The target is a VRR-NUC domain-containing protein from Vibrio, possibly a single domain of the full protein. The site combines a partly hydrophobic N-terminal stretch, a helix rich in basic residues, and a loop carrying proline and several tyrosines.

Target sequence: MSLSLQQEIGLIGLAKGGHSQAYKNNPSKRRPILRERAEQVALVDWANKTTWNGILIGDFLTHVPNEGKRGPQAQKDFVELGGSKGYPDLILDIPTKKYPGLRIEMKAPEPYYSYVTSSQENWHEKLRAMGYRVEICNSYEEGKILIMDYLND

The starting design was an 89-residue helical minibinder: SLMSELRRALRRKDFKTAHKLVKELYRNSDKLSLEDFKVVVEAFRLLNGIAVNGLAYEIYGPEFYELFDDEFYDLLERSWREYKRRLRQ

Co-folded model of the target and the binder:
């Protein structure tokens, strides 16, 4: 069991509180964000080169720009236009017999530790309740396996 | 032991002390068992996880984030690679 130290100090409780403006300007996130970005870029690149049942996977995979540094006006526009904090990073809009679609939350790869926020957890629960498949993905390799498992299920 | 001190610092949420201790343990890691080396790696990962949490900024202030420089990230990544290398042996 590789989570014992984290369980000992109750780190999960700390993770659920992190939604302030100071959070988005946190320089300690720079390296993990760059590594997460690299994994997502690799997965999207793979999708843009991979065909399943005559369909190019990348034609139905899109990124949702949920959170990021925005000026005050851009943040107001995001909210007024119905933007929603915590929505998953990627949408795959190829339905299967079992699911109408797949939603993927990308997280920084090992060795980095990152948390699912409470807004993300809320979206994951709502999407699953509506019948979507929702998964957390920590690497390009996991993402490939996940997408093919989803499509061939 | 230094390992005991690290565990105690983490339990008390004395992450400034934990940061110092985990780097010291890593620098002297030749004698650590695989199991103890795993604790060092997990401590590096845990400290980064706390640092990216916005609540940690509110609790510990901006001084806390000075601990997470390029050296820290390099040690985190190196310890992970070394752990994987030891696992293959």

The structures here were predicted, and every effect on binding is a computer model's judgement of the interface, not a measurement. Each trial was compared with the baseline, meaning the best design up to that point. All swaps were in the binder.

Trial 1, E42D+R45A+N53F, made the modelled interaction weaker and left no reliable pose. Binder Arg45 had rested on target Pro111 and hydrogen-bonded to its backbone, while Asn53 had done the same with target Leu14. Neither alanine nor phenylalanine can make those side-chain bonds, which may explain the loss, though no swap was isolated.

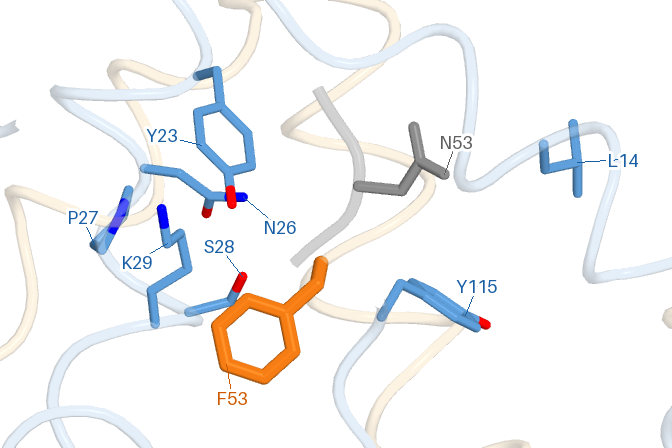
N53F overlaid on the earlier pose near target Leu14, Asn26 and Tyr115, with the old side chain gray, the new one orange and target residues blue. Only one of the repeated predictions is pictured each time, with dashes for its possible hydrogen bonds; the text counts only contacts that most of the models share.

Trial 2 was Y73E, and the modelled interaction got much weaker. In binder helix 5, Tyr73 had lain against target Arg31, Pro32 and Tyr112 and hydrogen-bonded to the Ser28 backbone. Glutamate can look attractive beside an arginine, but the variant could not be placed confidently, suggesting that charge was no substitute for the ring's packing.

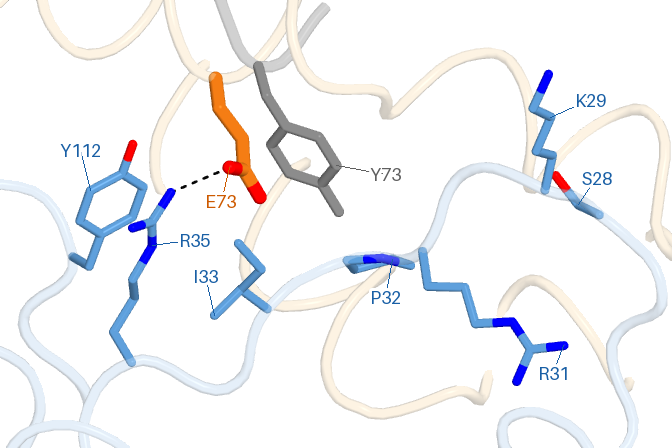
Y73E with target Ser28, Arg31, Pro32 and Tyr112.

In trial 3, I50F+L55K+L76H weakened the modelled interaction sharply, with no dependable pose. Binder Ile50 had touched target Leu11, Leu55 had covered Leu14 and Gly17, and Leu76 had met Pro111 and Tyr112. Extra bulk, charge or polarity at these greasy contacts could each have been responsible.

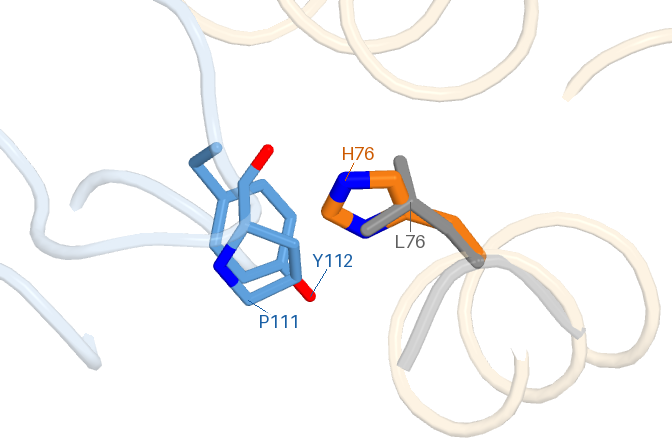
L76H overlaid on the earlier pose beside target Pro111 and Tyr112.

Trial 4, F68P+Y73V+W80Y, gave a far weaker modelled interaction and an uncertain placement. Valine removed the binder's ring at 73, and tyrosine shrank the surface that Trp80 had offered target Glu110 and Pro111. Proline may also have strained the binder loop at 68, which had only grazed the target.

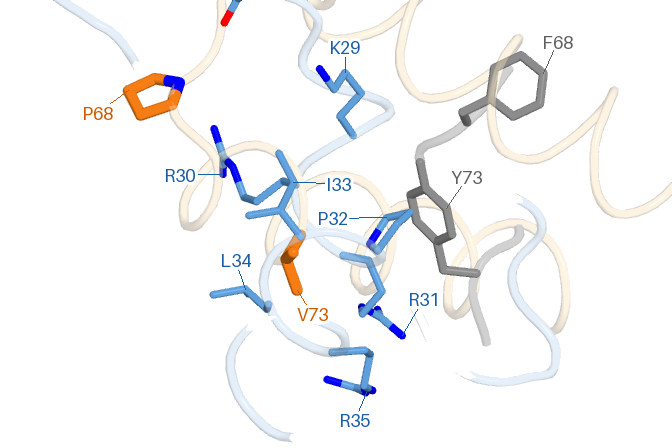
Y73V and F68P overlaid on the earlier pose near target Arg30, Arg31, Pro32 and Arg35.

With N48S in trial 5, the modelled interaction got stronger. This position in binder helix 3 only brushed the target's loop around Tyr113, before and after. Elsewhere, binder Arg45 gained a salt bridge to target Glu110, Val52 reached Pro32 and Tyr57 reached Tyr23, although Asn53 lost Leu14 and Leu46 lost Leu11. The smaller side chain may have let its neighbours settle differently. N48S entered the baseline.

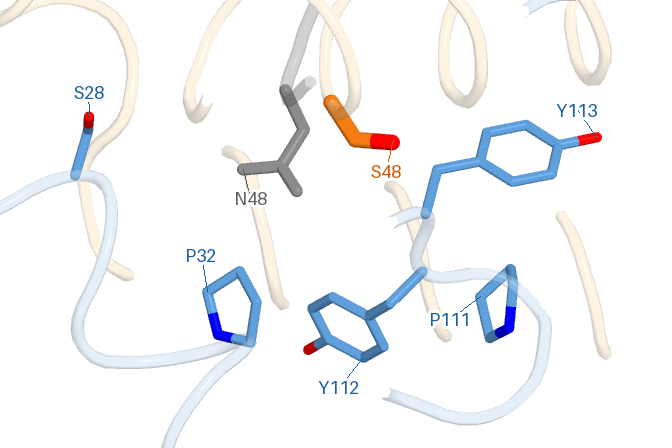
N48S near target Pro111, Tyr112 and Tyr113.

Trial 6, Y73H, strengthened the modelled interaction. Binder His73 gave up tyrosine's hydrogen bond and its Pro32 contact but nestled against target Ser28, Arg31 and Tyr112. The pose shifted, pairing binder Arg7 with target Glu8 and bringing Leu10 onto Ile9, while the Arg45 salt bridge disappeared. A compact polar ring apparently suited this spot, preserving a flat face that glutamate and valine lacked. The baseline now carried N48S+Y73H.

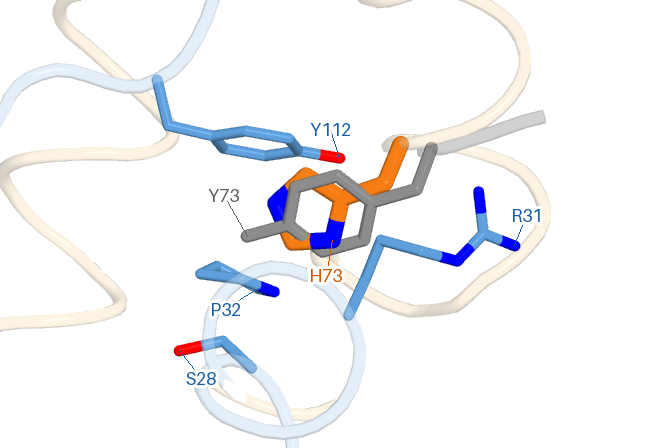
Y73H among target Ser28, Arg31, Pro32 and Tyr112.

Trial 7 combined K38W+R45H+N53Y, and the modelled interaction became much weaker, with no trustworthy pose. Binder Lys38 had been peripheral, but Arg45 had bonded to the target's Pro111 backbone and Asn53 now lay against Tyr115. Histidine may have been too short, or tyrosine too large. As in trial 1, positions 45 and 53 changed together, so their effects could not be separated.

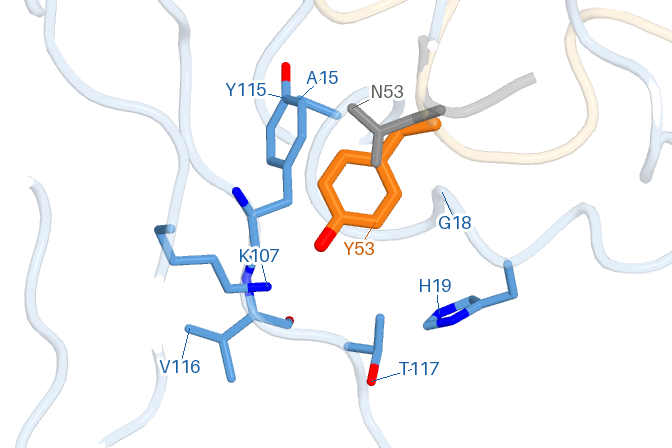
N53Y overlaid on the earlier pose near target Ala15, His19 and Tyr115.

E42Q, in trial 8, left the modelled interaction about the same. Binder Glu42 had hydrogen-bonded to the side chain and backbone of target Ser2 and leaned on Leu5, whereas glutamine merely skimmed them. Bonds to a probably mobile chain end seemed to be worth little. The swap was not kept.

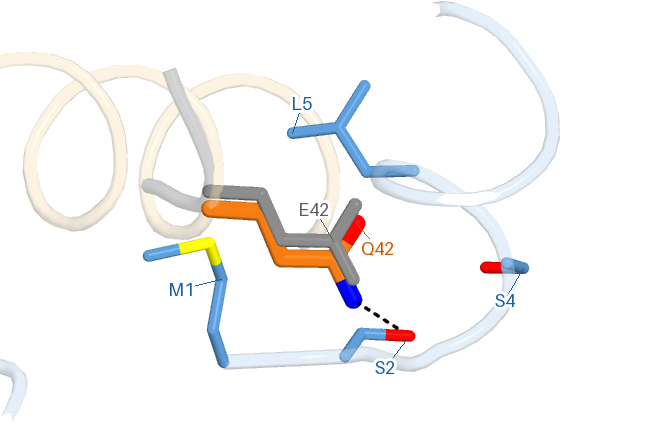
E42Q beside target Ser2 and Leu5.

Trial 9, P62K, made no real difference to the modelled interaction. Pro62, in binder helix 4, had touched target Tyr23 and bonded to it through the backbone. Lysine found no lasting partner, while binder Phe15 picked up target Leu14. The Tyr23 contact looked dispensable, and the baseline stood.

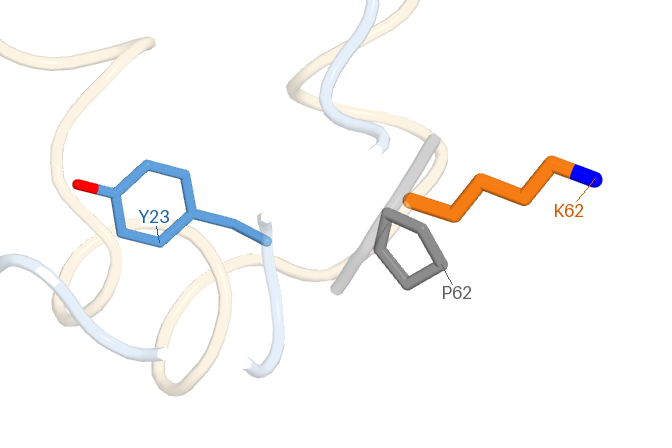
P62K beside target Tyr23.

In trial 10, Y57W+P62Y+W80D made the modelled interaction weaker. Binder positions 57 and 62 both left target Tyr23, for Ala22 and Pro27 respectively. Asp80 still touched target Pro111 but lost tryptophan's contact with Glu110, which paired with binder Lys84 instead. Replacing a broad ring with an acid near a glutamate was a plausible cost, but it was not tested alone.

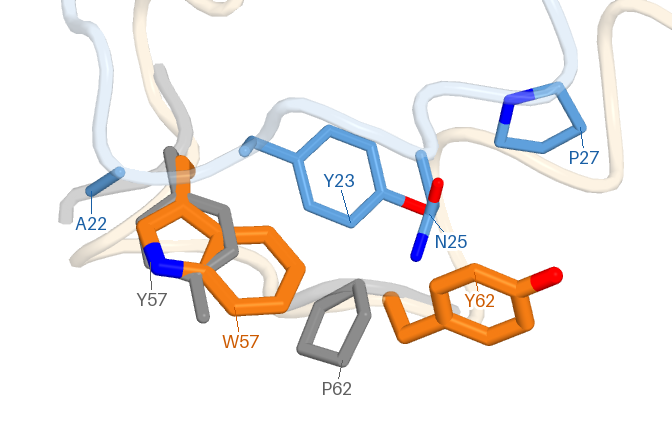
Y57W and P62Y near target Ala22, Tyr23 and Pro27.

The modelled interaction held level in trial 11, with L46V. Binder Leu46 had sat against target Leu5, Gln6 and Leu11. Valine met Gln6 and Ile9, and binder Leu10 took over Leu5. This patch seemed able to repack around a smaller hydrophobic residue, but the baseline kept leucine.

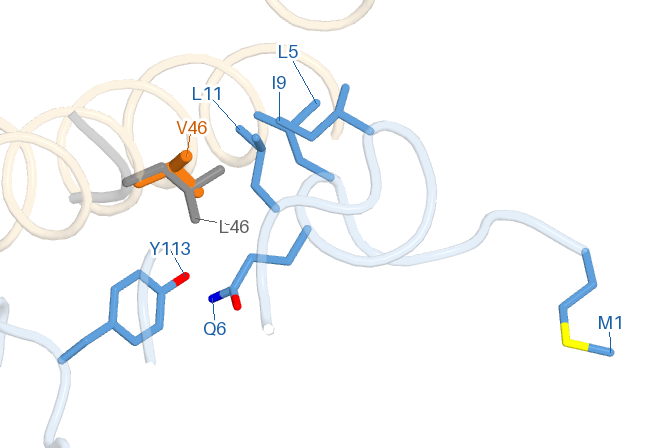
L46V with target Leu5, Gln6, Ile9 and Leu11.

Trial 12, K13M+F68Y+H73F, produced a much weaker modelled interaction and no settled pose. Binder Lys13 and Phe68 had made only glancing contacts, so suspicion fell on His73, between target Ser28, Arg31 and Tyr112. Phenylalanine lacks the polar atoms of histidine and tyrosine, which may have mattered, though either loop swap could have contributed.

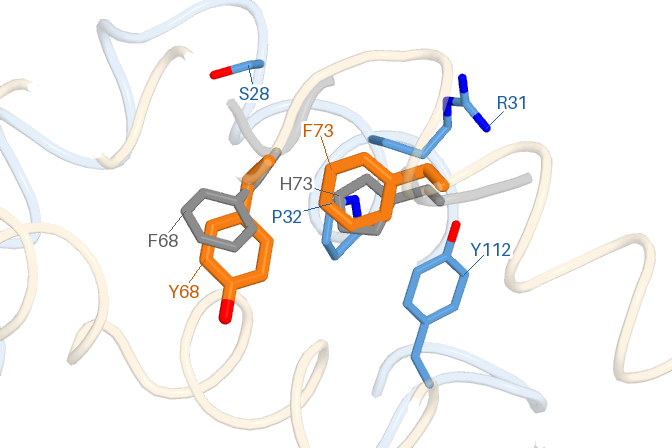
H73F and F68Y near target Ser28, Arg31 and Tyr112.

Trial 13 was E42D alone, and the modelled interaction was essentially unchanged. The shorter acid lost the bonds to target Ser2 and just reached Met1, and the pose moved. It was not adopted, but its tolerance here suggested that the other swaps accounted for trial 1, allowing for the different baseline.

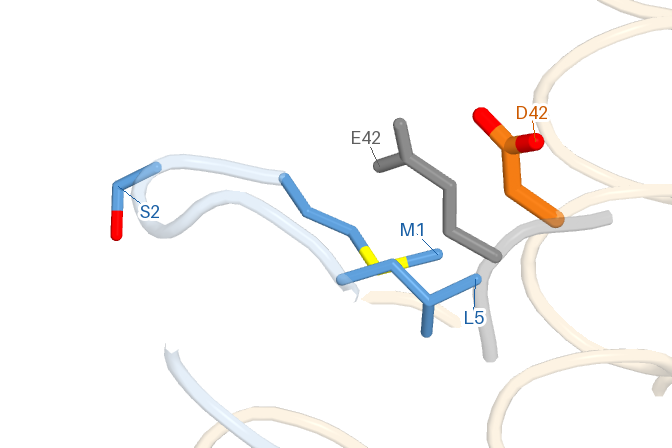
E42D near target Met1, Ser2 and Leu5.

With R45E+L55I+P62S in trial 14, the modelled interaction weakened greatly and the pose became unreliable. Glutamate at binder position 45 could not donate a hydrogen bond to the target's Pro111 backbone, and it put negative charge near Glu110. That was a likely cause, although reshaping binder Leu55, which had covered target Leu14 and Ala15, may also have hurt.

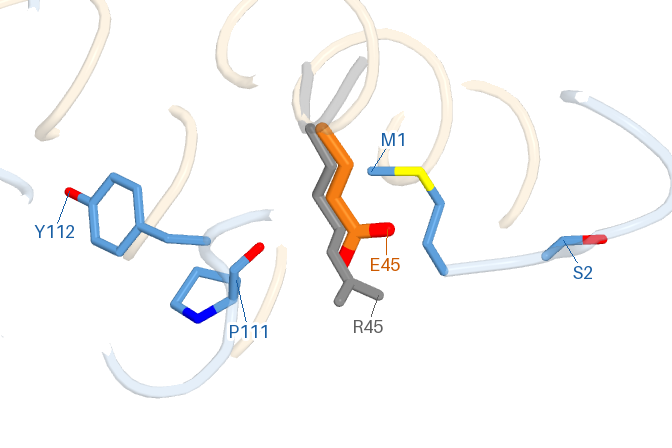
R45E overlaid on the earlier pose near target Met1, Pro111 and Tyr112.

Trial 15, R11L+E42I+L46P, left the modelled interaction far weaker, without a credible placement. Binder Arg11 had hardly engaged the target, and Glu42 had already proved replaceable. Proline at 46 was the natural suspect, since it could distort binder helix 3 where it faced target Leu5, Gln6 and Leu11.

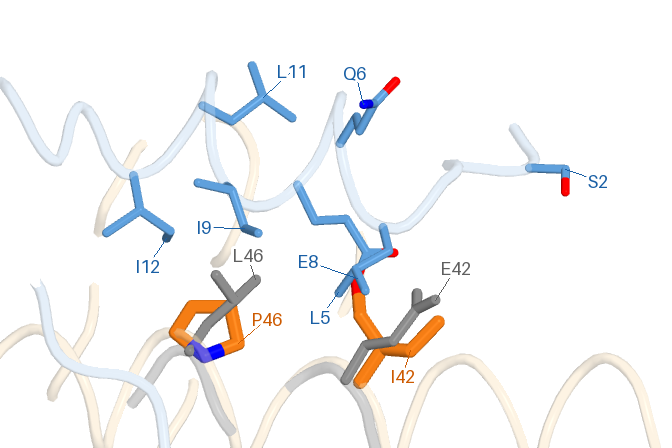
L46P and E42I near target Ser2, Leu5, Gln6 and Leu11.

G54L, in trial 16, weakened the modelled interaction. Gly54, in the binder loop after helix 3, had passed close to target Ser20 and Asn26. Leucine reached target Tyr23, but the pose shifted and binder Phe15, Leu46 and Ile50 all lost target Leu11. The loop probably needed glycine's small size or backbone freedom more than an extra contact.

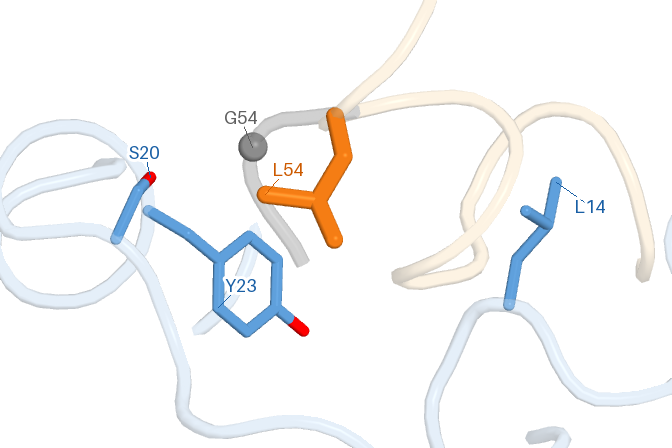
G54L near target Leu14, Ser20 and Tyr23, with the old binder overlaid on the new pose.

In trial 17, L34F+E42Q+A56G made the modelled interaction stronger. Binder Ala56 had lacked a steady partner, whereas Gly56 formed a backbone-to-backbone hydrogen bond with target Ala15 in a shifted pose. Position 34 stayed clear of the target, and Gln42 only brushed target Leu3 and Glu8. Because E42Q alone had been neutral, a more flexible loop was an appealing explanation, but A56G was never isolated. All three swaps were kept.

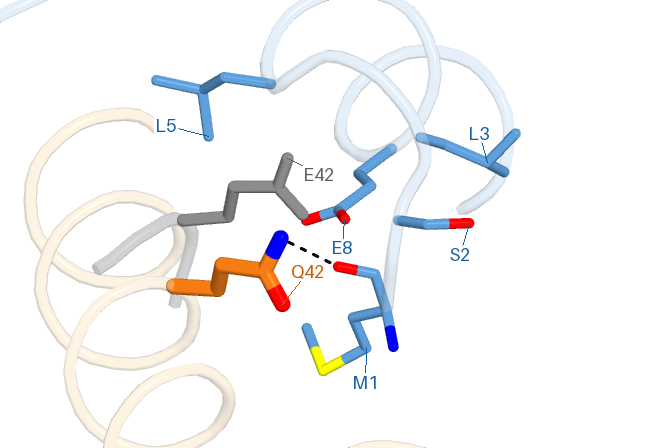
E42Q near target Leu3, Leu5 and Glu8.

The best design overall carried L34F+E42Q+N48S+A56G+Y73H. Its modelled interaction was far stronger than the starting design's, and its interface was predicted with confidence.

Final sequence: SLMSELRRALRRKDFKTAHKLVKELYRNSDKLSFEDFKVVVQAFRLLSGIAVNGLGYEIYGPEFYELFDDEFHDLLERSWREYKRRLRQ

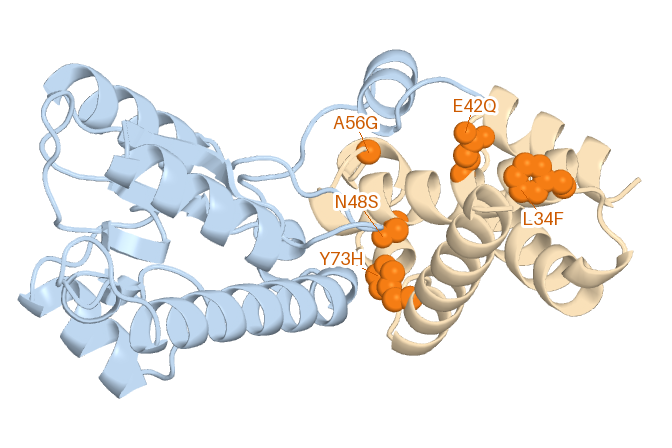
The whole final complex, with the target pale blue, the binder pale orange and side chains that differ from the start as orange spheres.

For this target, the predictions favor a binder that combines acidic and ring-shaped side chains along helix 5. Binder Asp70, Asp74 and Glu77, never varied, paired with the target's Arg30, Arg31 and Arg35 cluster. Position 73 did best with a small polar ring, and Leu76 and Trp80 covered the target's Pro111 region. On helix 3, the favored pattern was a long hydrogen-bond donor at 45, aliphatic residues at 46 and 50 against the target's hydrophobic stretch around Ile12, and a small residue at 48.

Binder residues 51 to 56 supplied a close-fitting turn, with backbone bonds to target Asn26, Ser28 and Ala15, Asn53 bonding to the backbone of target Tyr113 and Tyr115, and Leu55 on target Leu14. Glycines at 54 and 56 suited it, while positions 42 and 62 were more forgiving. The clearest things to avoid were glutamate at 73 and leucine at 54. On the less certain evidence of combined swaps, the predictions also disfavor replacing Arg45 or Trp80, putting an aromatic at 53, or placing proline in helix 3.